# Designing a minibinder against a methylmalonyl-CoA mutase family protein

Target, a methylmalonyl-CoA mutase family protein: MHPAPCAATRQTERIAKLRAWRCGERVGDTLTALRATAAGVDNVLYPMKNALAAGATVGEVCTALREVWGGG

Starting binder: SKSYEEQLEEVLENDPDFAKMSKRIKKKYVKVILLTGVAYAKKKFGGKPTSSSKKKLKDFIKKKFGFSDNIASAITDIVFDELN

Folding the sequences together gives this model.
């Protein structure tokens, strides 16, 4: 069907799915840590940086902080 | 004619932890702080800059984001400038 890349295409798709799954899990973990820190007495400088570095969007971070700080 | 995000980024460059971030992360970090500060100021003070509301916003920023007093004060001014 695709002469040269058939097996490479399948492996490429599997690798892309694994990377997306691991990226989403990492983002989820960083947002959980962010919420935990935001609920406590420590500032969120580092957990916020970590979440953004892991690929969290501005919206995801703002929502997490609002859920903890704003209640609203 | 700098945007409020650009003004905030310049202020945050004085924080050594922020200064070490990549350009991509800096841009997102700036947006989070600005949006959070604006939302807090609207909710708590109706966006009105008084001596009291500026002090309270500054203290919130210091406590929650861990910036120095001078940086938090500059952030506070930018937030109220955007609101007014």
């Amino acid at each position: 069907m695709h002469p040269a890349p058939c097996a490479a295409t399948r492996q490429t798709e599997r690798i892309a799915k694994l990377r997306a799954w691991r990226c989403g899990e990492r983002v989820g973990d960083t947002l959980t840590a962010l919420r935990a820190t935001a609920a406590g007495v420590d500032n969120v400088l580092y957990p916020m940086k970590n979440a953004l570095a892991a690929g969290a969007t501005v919206g995801e971070v703002c929502t997490a902080l609002r859920e903890v700080w704003g209640g609203g | 004619s700098k945007s409020y995000e650009e003004q905030l980024e310049e202020v945050l460059e004085n924080d050594p932890d922020f200064a070490k971030m990549s350009k991509r992360i800096k841009k997102k970090y700036v947006k989070v702080i600005l949006l959070t500060g604006v939302a807090y100021a609207k909710k708590k003070f109706g966006g009105k800059p008084t001596s009291s509301s500026k002090k309270k916003l500054k203290d919130f920023i210091k406590k929650k984001f861990g910036f120095s007093d001078n940086i938090a004060s500059a952030i506070t001014d930018i937030v109220f400038d955007e609101l007014n």

Every structure and binding outcome here comes from computation, not from experiment.

## Step 1

In what direction, if any, is E9L + Y40W predicted to move binding?

Result: Upward. Binder positions 9 (helix 1) and 40 (helix 3) make no lasting contact with the target before or after the change, so contacts do not explain the gain. Neither mutation can be credited alone, and both enter the working design.

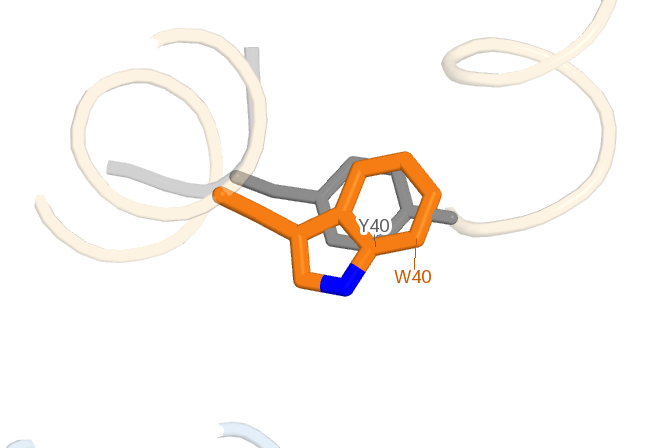
Y40W is shown with no target residue near enough to draw, in the close-up colours of gray for the old side chain, orange for the new and blue for the target. Throughout, dashed lines are the polar contacts of just the one model drawn; a bond that most other predictions lack is treated as absent in the text.

## Step 2

Up, down or flat: predicted binding after K31R + K64M?

Result: Down. In binder helix 3, Arg31 rests against target Val58 as lysine did. In helix 4, Met64 keeps the backbone-to-backbone hydrogen bond with target Val44, but its side chain lies against Val44 instead of Trp69. Losing that contact or the lysine's charge may matter, though the two mutations cannot be separated. Both are dropped.

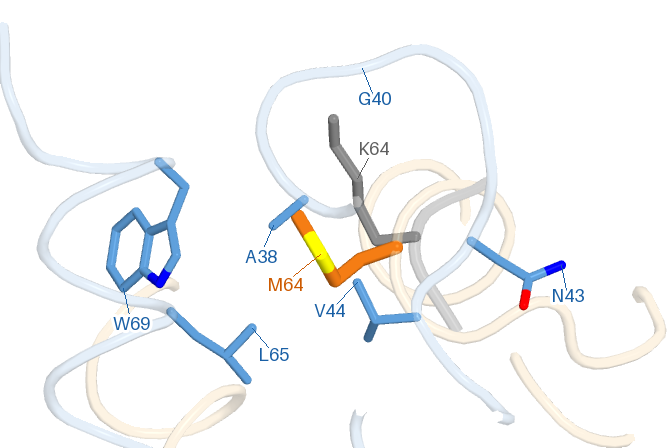
K64M is shown with target residues including Val44, Leu65 and Trp69.

## Step 3

Would K64E be worth keeping for predicted binding?

Result: No, it declines sharply. Binder Glu64 retains the backbone bond to target Val44 and the contact with Trp69, while binder Thr36 loses touch with Trp69. Since position 64 keeps its partners, the reversal from positive to negative charge is a plausible cause. The working design keeps Lys64.

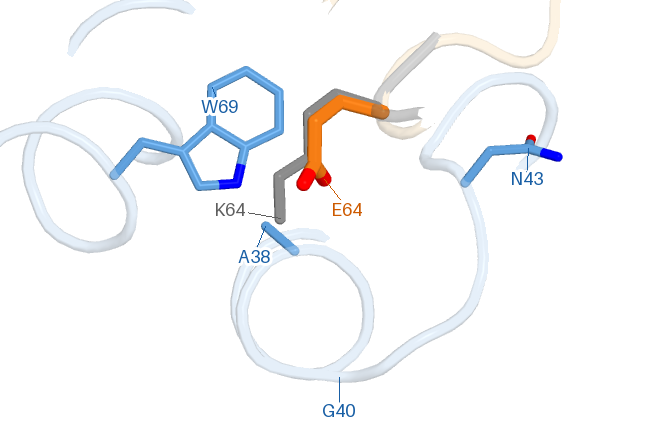
K64E is shown with target Ala38, Gly40, Asn43 and Trp69.

## Step 4

Which way, if at all, is R24V + K64G expected to shift binding?

Result: Downward. Arg24, in binder helix 3, only grazes target Leu52 and Ala53, and valine loses even that. Binder Gly64 still bonds to the backbone of target Val44 but has no side chain to lay against Trp69. Glycine also tends to loosen helices. Either mutation could contribute, and neither is kept.

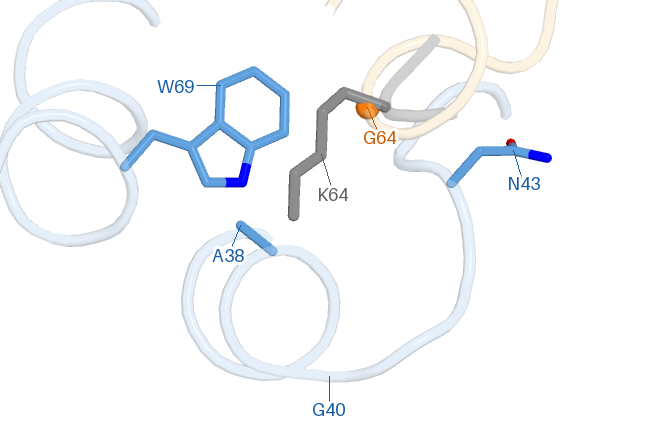
K64G is shown with target Ala38, Gly40, Asn43 and Trp69.

## Step 5

After K43Q, is predicted binding up, down or flat?

Result: Flat. Lys43, in binder helix 3, donates a hydrogen bond to the backbone of target Gly70, whereas glutamine only brushes that residue. The bond seems to be worth little, perhaps because water competes for it at the end of the target's helix. The working design is unchanged.

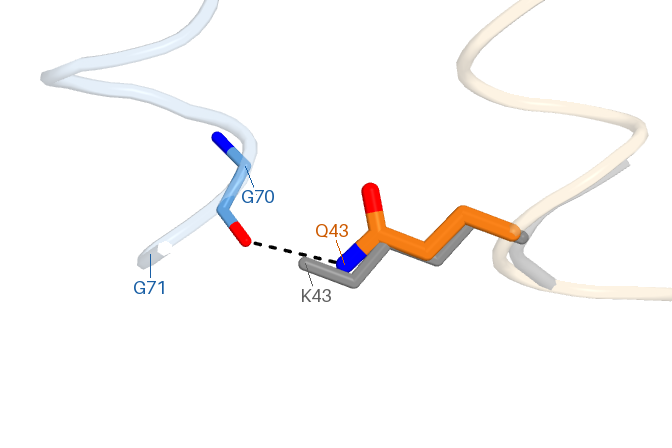
K43Q is shown with target Gly70 and Gly71.

## Step 6

If K28V + K64L were adopted, would predicted binding benefit?

Result: No, it falls steeply. In the working design, binder Lys28 (helix 3) lies against target Leu52 and Val58, and binder Lys64 meets Val44 and Trp69. The mutant cannot be placed reliably on the target, so its contacts are unknown. It loses two positive charges and gains a valine, which favors helices less than lysine, but the cause is unresolved. Both mutations are dropped.

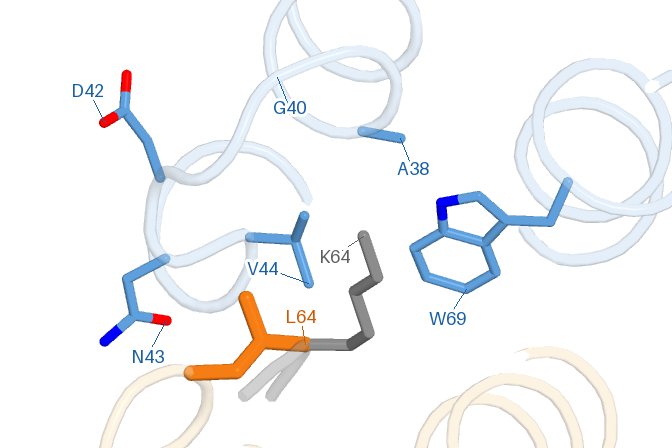
K64L is shown with target residues including Asn43, Val44 and Trp69.

## Step 7

In what direction, if any, does K28D move modelled binding?

Result: No direction; it stays about where it was. Binder Asp28 still touches target Leu52 and Val58. Nearby, binder Met21 gains contact with target Leu45, and binder Arg24 bonds to the backbone of Leu52. Position 28 apparently tolerates a shorter, oppositely charged side chain, though the new contacts bring no net gain. Lys28 stays.

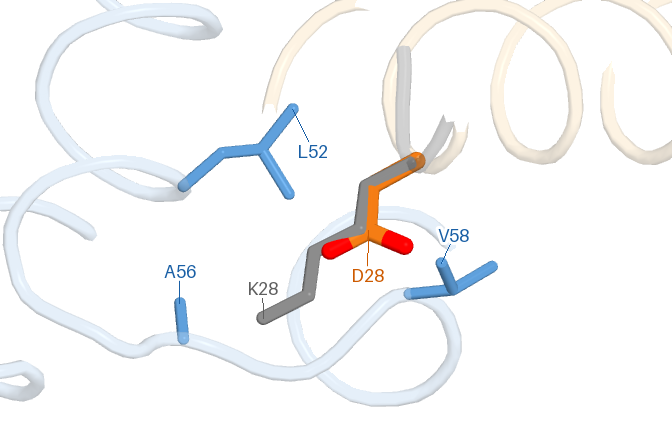
K28D is shown with target Leu52, Ala56 and Val58.

## Step 8

Up, down or flat: expected binding after L35G?

Result: Down. Leu35, in binder helix 3, covers target Cys62, and glycine leaves that contact empty. The likely costs are the lost packing and a more flexible backbone in the binder's main contact helix. The working design keeps Leu35.

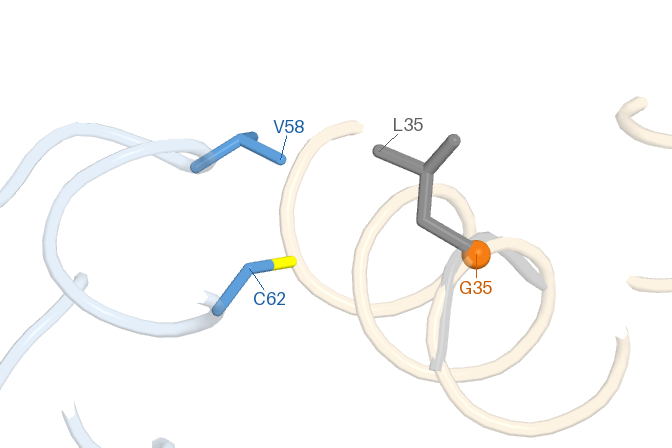
L35G is shown with target Val58 and Cys62.

## Step 9

Is V32L + K63Q worth keeping for predicted binding?

Result: No, it drops by a large margin. Val32, in binder helix 3, nestles among target Met48, Val58, Val61 and Cys62, while binder Lys63 in helix 4 only skims Asn43. The mutant has no dependable bound arrangement. Leucine may be too large for this hydrophobic pocket, although K63Q cannot be ruled out. Neither is adopted.

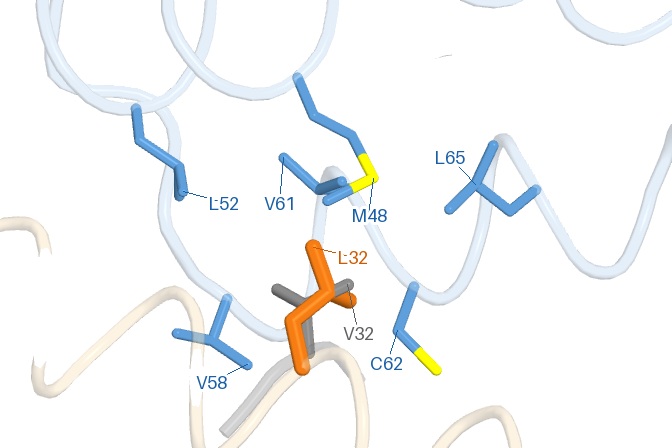
V32L is shown with target residues including Met48, Val58, Val61 and Cys62.

## Step 10

Where, if anywhere, is D17V + K64Y predicted to take binding?

Result: Far downward. In binder helix 2, Val17 still touches target Leu45 and Tyr46, but cannot make aspartate's hydrogen bond to Tyr46. Binder Tyr64 retains the contacts with target Val44 and Trp69 without lysine's charge. The missing bond, the missing charge or both could be responsible. The pair is dropped.

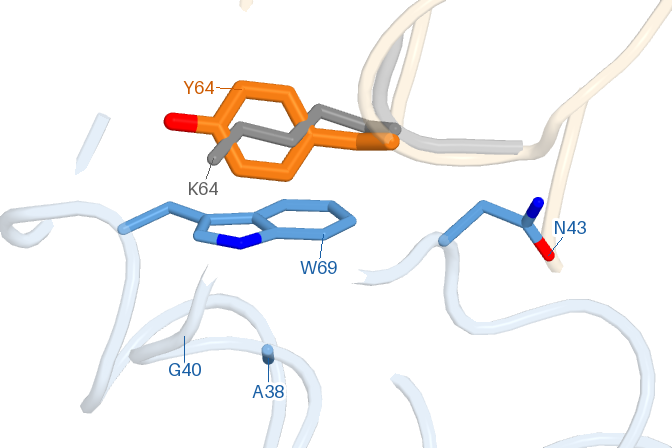
K64Y is shown with target Ala38, Gly40, Asn43 and Trp69.

## Step 11

Does R24E + V32P leave predicted binding up, down or flat?

Result: Down, and heavily. No trustworthy complex emerges, so there are no new contacts to compare. Proline lacks the backbone NH that a helix needs, and may distort binder helix 3 just where Val32 enters the target's pocket. Binder Arg24 has only glancing contacts to lose, but its charge reversal could contribute. Neither mutation is kept.

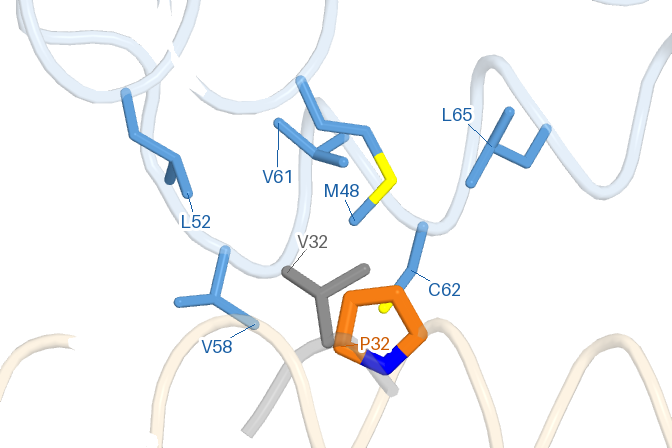
V32P is shown with target residues including Met48, Val58, Val61 and Cys62.

## Step 12

If Y29I were adopted, would it be worth keeping for predicted binding?

Result: Yes, binding is expected to improve. Tyr29, in binder helix 3, touches target Leu45, Met48, Lys49 and Leu52 and hydrogen-bonds to the backbone of Leu45. Isoleucine gives up the bond and touches only Leu45 and Lys49. Around it, binder Met21 gains target Leu45 and binder Ile25 gains Lys49, while binder Asp17 loses Leu45.

The smaller, nonpolar side chain may let its neighbors settle more closely onto the target helix, outweighing its own lost contacts. Y29I joins the working design.

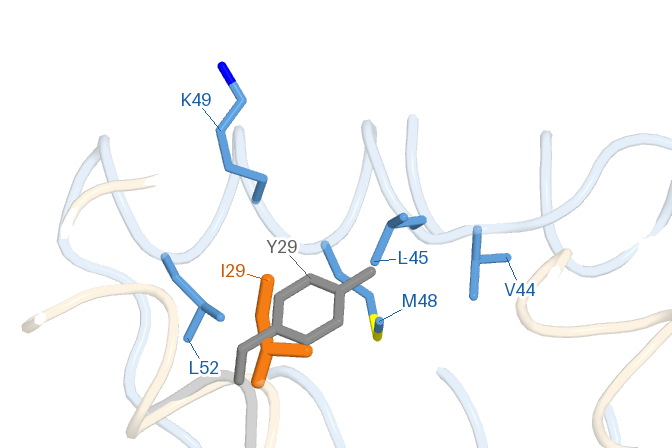
Y29I is shown with target Val44, Leu45, Met48, Lys49 and Leu52.

## Step 13

In what direction, if any, would K28L move predicted binding?

Result: None to speak of. Binder Leu28 meets target Leu52 and Val58, just as lysine does. Leucine might seem a better match for these hydrophobic partners, but lysine, aspartate and leucine each hold up here, suggesting a partly exposed site with little chemical preference. The working design keeps Lys28.

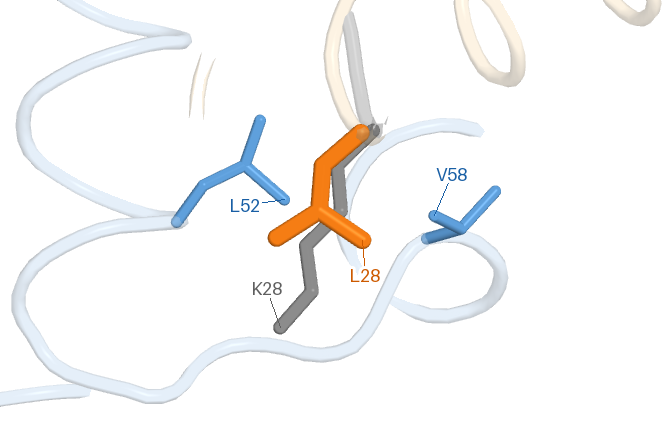
K28L is shown with target Leu52 and Val58.

## Step 14

Up, down or flat: modelled binding after L35N?

Result: Flat. Binder Asn35 maintains the contact with target Cys62, and binder Thr36 picks up target Leu65. Set beside the decline with glycine, this suggests that position 35 needs a side chain that reaches Cys62, though not necessarily a hydrophobic one. Leu35 stays.

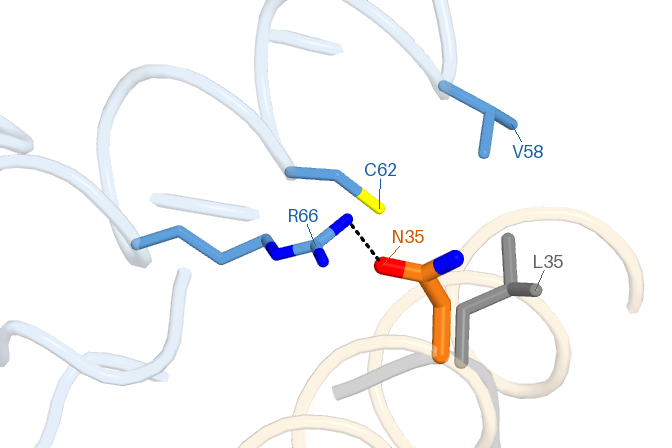
L35N is shown with target Val58, Cys62 and Arg66.

## Step 15

Would T36V earn a place on predicted binding?

Result: Not especially; it barely changes. In binder helix 3, Val36 sits against target Trp69 as threonine does. The two side chains have nearly the same shape, with a methyl replacing a hydroxyl, so the hydroxyl appears dispensable. The working design keeps Thr36.

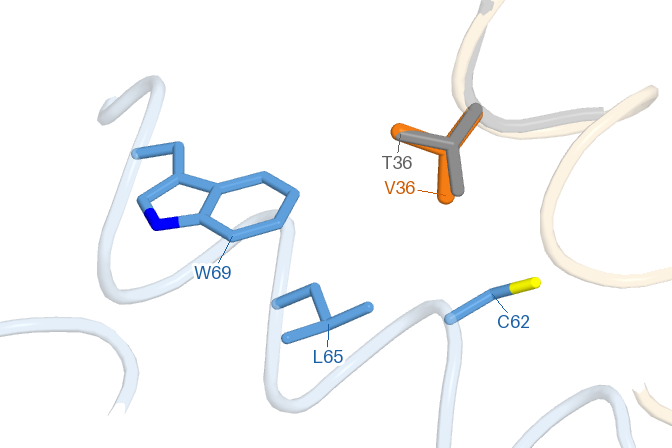
T36V is shown with target Cys62, Leu65 and Trp69.

## Step 16

Which way, if any, is K28L + L35N expected to move binding?

Result: Neither way; it holds about level. Binder Leu28 keeps target Leu52 and Val58, and binder Asn35 keeps Cys62. Each mutation is neutral alone, and combining them reveals no cooperation. The pair is not adopted.

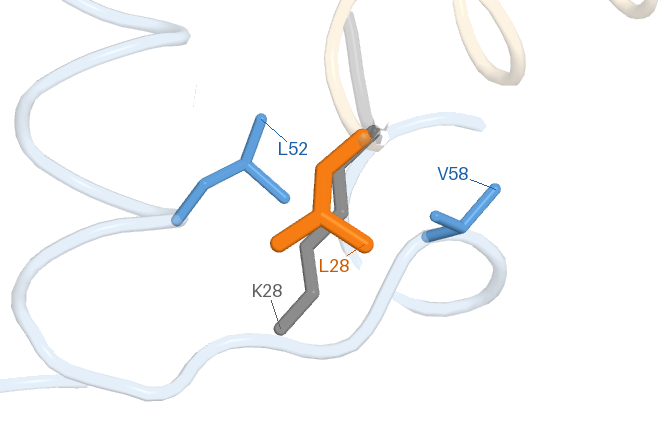
K28L is shown with target Leu52 and Val58.

## Step 17

With I25Y, is predicted binding up, down or flat?

Result: Down. Ile25, in binder helix 3, fits against target Lys49, Leu52 and Ala53, and tyrosine loses Lys49. One turn along, binder Ile29 trades target Leu45 for Met48. The bulky ring probably disturbs the close fit of the neighboring isoleucines. Ile25 remains in the working design.

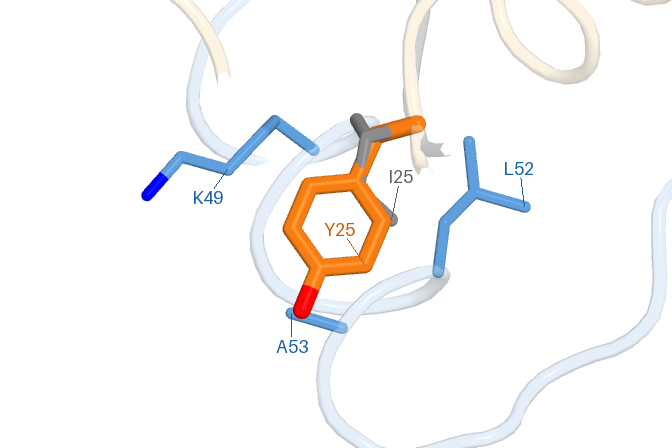
I25Y is shown with target Lys49, Leu52 and Ala53.

## Step 18

If K31D + L35V were adopted, would predicted binding be better for it?

Result: No, it declines greatly. Binder Asp31 no longer holds target Val58, and binder Val35 no longer holds Cys62. Binder Trp40 gains contact with target Trp69, which does not compensate. Both replacements are shorter and less favorable to helices, so this stretch of helix 3 may lose its grip, though the blame cannot be divided. Both are dropped.

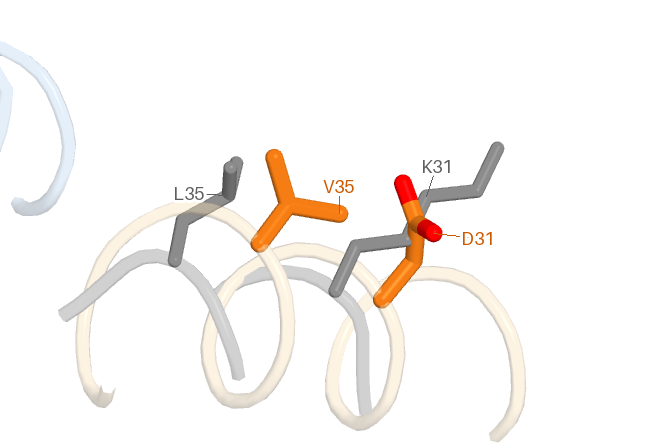
K31D + L35V is shown with the old binder laid onto the new pose and no target residue near enough to draw.

## Step 19

In what direction, if any, is F65M predicted to move binding?

Result: Downward. Phe65, in binder helix 4, spans target Val44, Met48 and Trp69, whereas methionine holds only Trp69. Binder Thr36 shifts from target Trp69 to Cys62, and binder Lys64 gains hydrogen bonds to the backbones of target Ala38 and Gly40. Those bonds apparently cannot replace the broad, rigid ring that fills this hydrophobic patch. Phe65 stays.

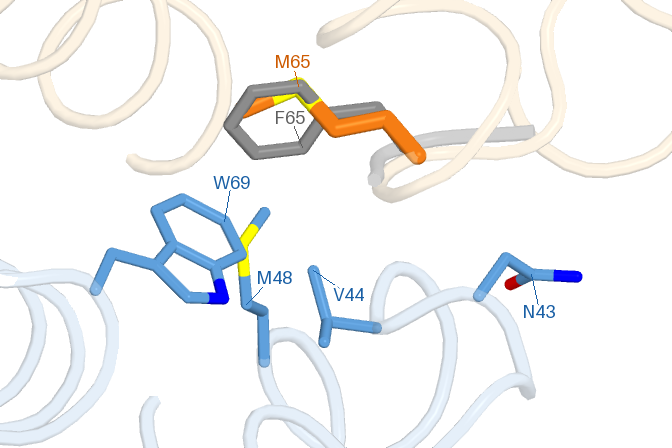
F65M is shown with target Asn43, Val44, Met48 and Trp69.

## The final design

The best design carries E9L + Y29I + Y40W. It is predicted to bind far better than the starting binder, and its interface is modelled with confidence.

Final binder: SKSYEEQLLEVLENDPDFAKMSKRIKKKIVKVILLTGVAWAKKKFGGKPTSSSKKKLKDFIKKKFGFSDNIASAITDIVFDELN

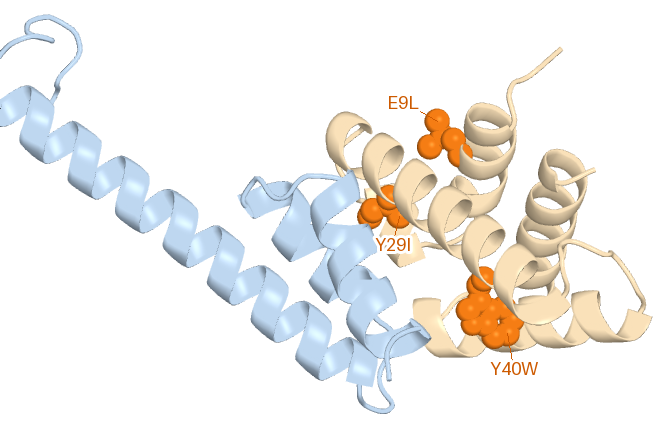
The whole final complex is shown with the target in pale blue, the binder in pale orange and the side chains that differ from the start as orange spheres.

## What this target wants from a binder

The predictions favor a hydrophobic core supplied by binder helices 3 and 4. Isoleucine does better than tyrosine at both 25 and 29, against the target helix running from Leu45 to Ala53, with binder Met21 and Phe67 also covering Leu45. Binder position 65 prefers phenylalanine to methionine across target Val44, Met48 and Trp69, and binder Phe60 and Thr36 add to the cover on Trp69. Small, branched Val32 appears to suit the pocket formed by target Met48, Val58, Val61 and Cys62, though its replacements appear only in paired mutations.

Among polar residues, the predictions favor keeping binder Lys64. Every variant that replaces it fares worse, even when the backbone bond to target Val44 survives, although only K64E isolates the position. Binder Asp17, bonded to target Tyr46, and Lys31, against Val58, are prudent to keep on weaker evidence. Binder position 35 seems to need a side chain that reaches target Cys62, either leucine or asparagine. There is freedom at binder positions 28 (lysine, aspartate or leucine), 36 (threonine or valine) and 43 (lysine or glutamine). Leu9 and Trp40 help as a pair for reasons the contacts do not reveal.

The predictions argue against tyrosine at binder position 25 or 29, negative charge at 64, glycine at 35 and shortening 31 and 35 together. More tentatively, they argue against extra bulk or proline at 32.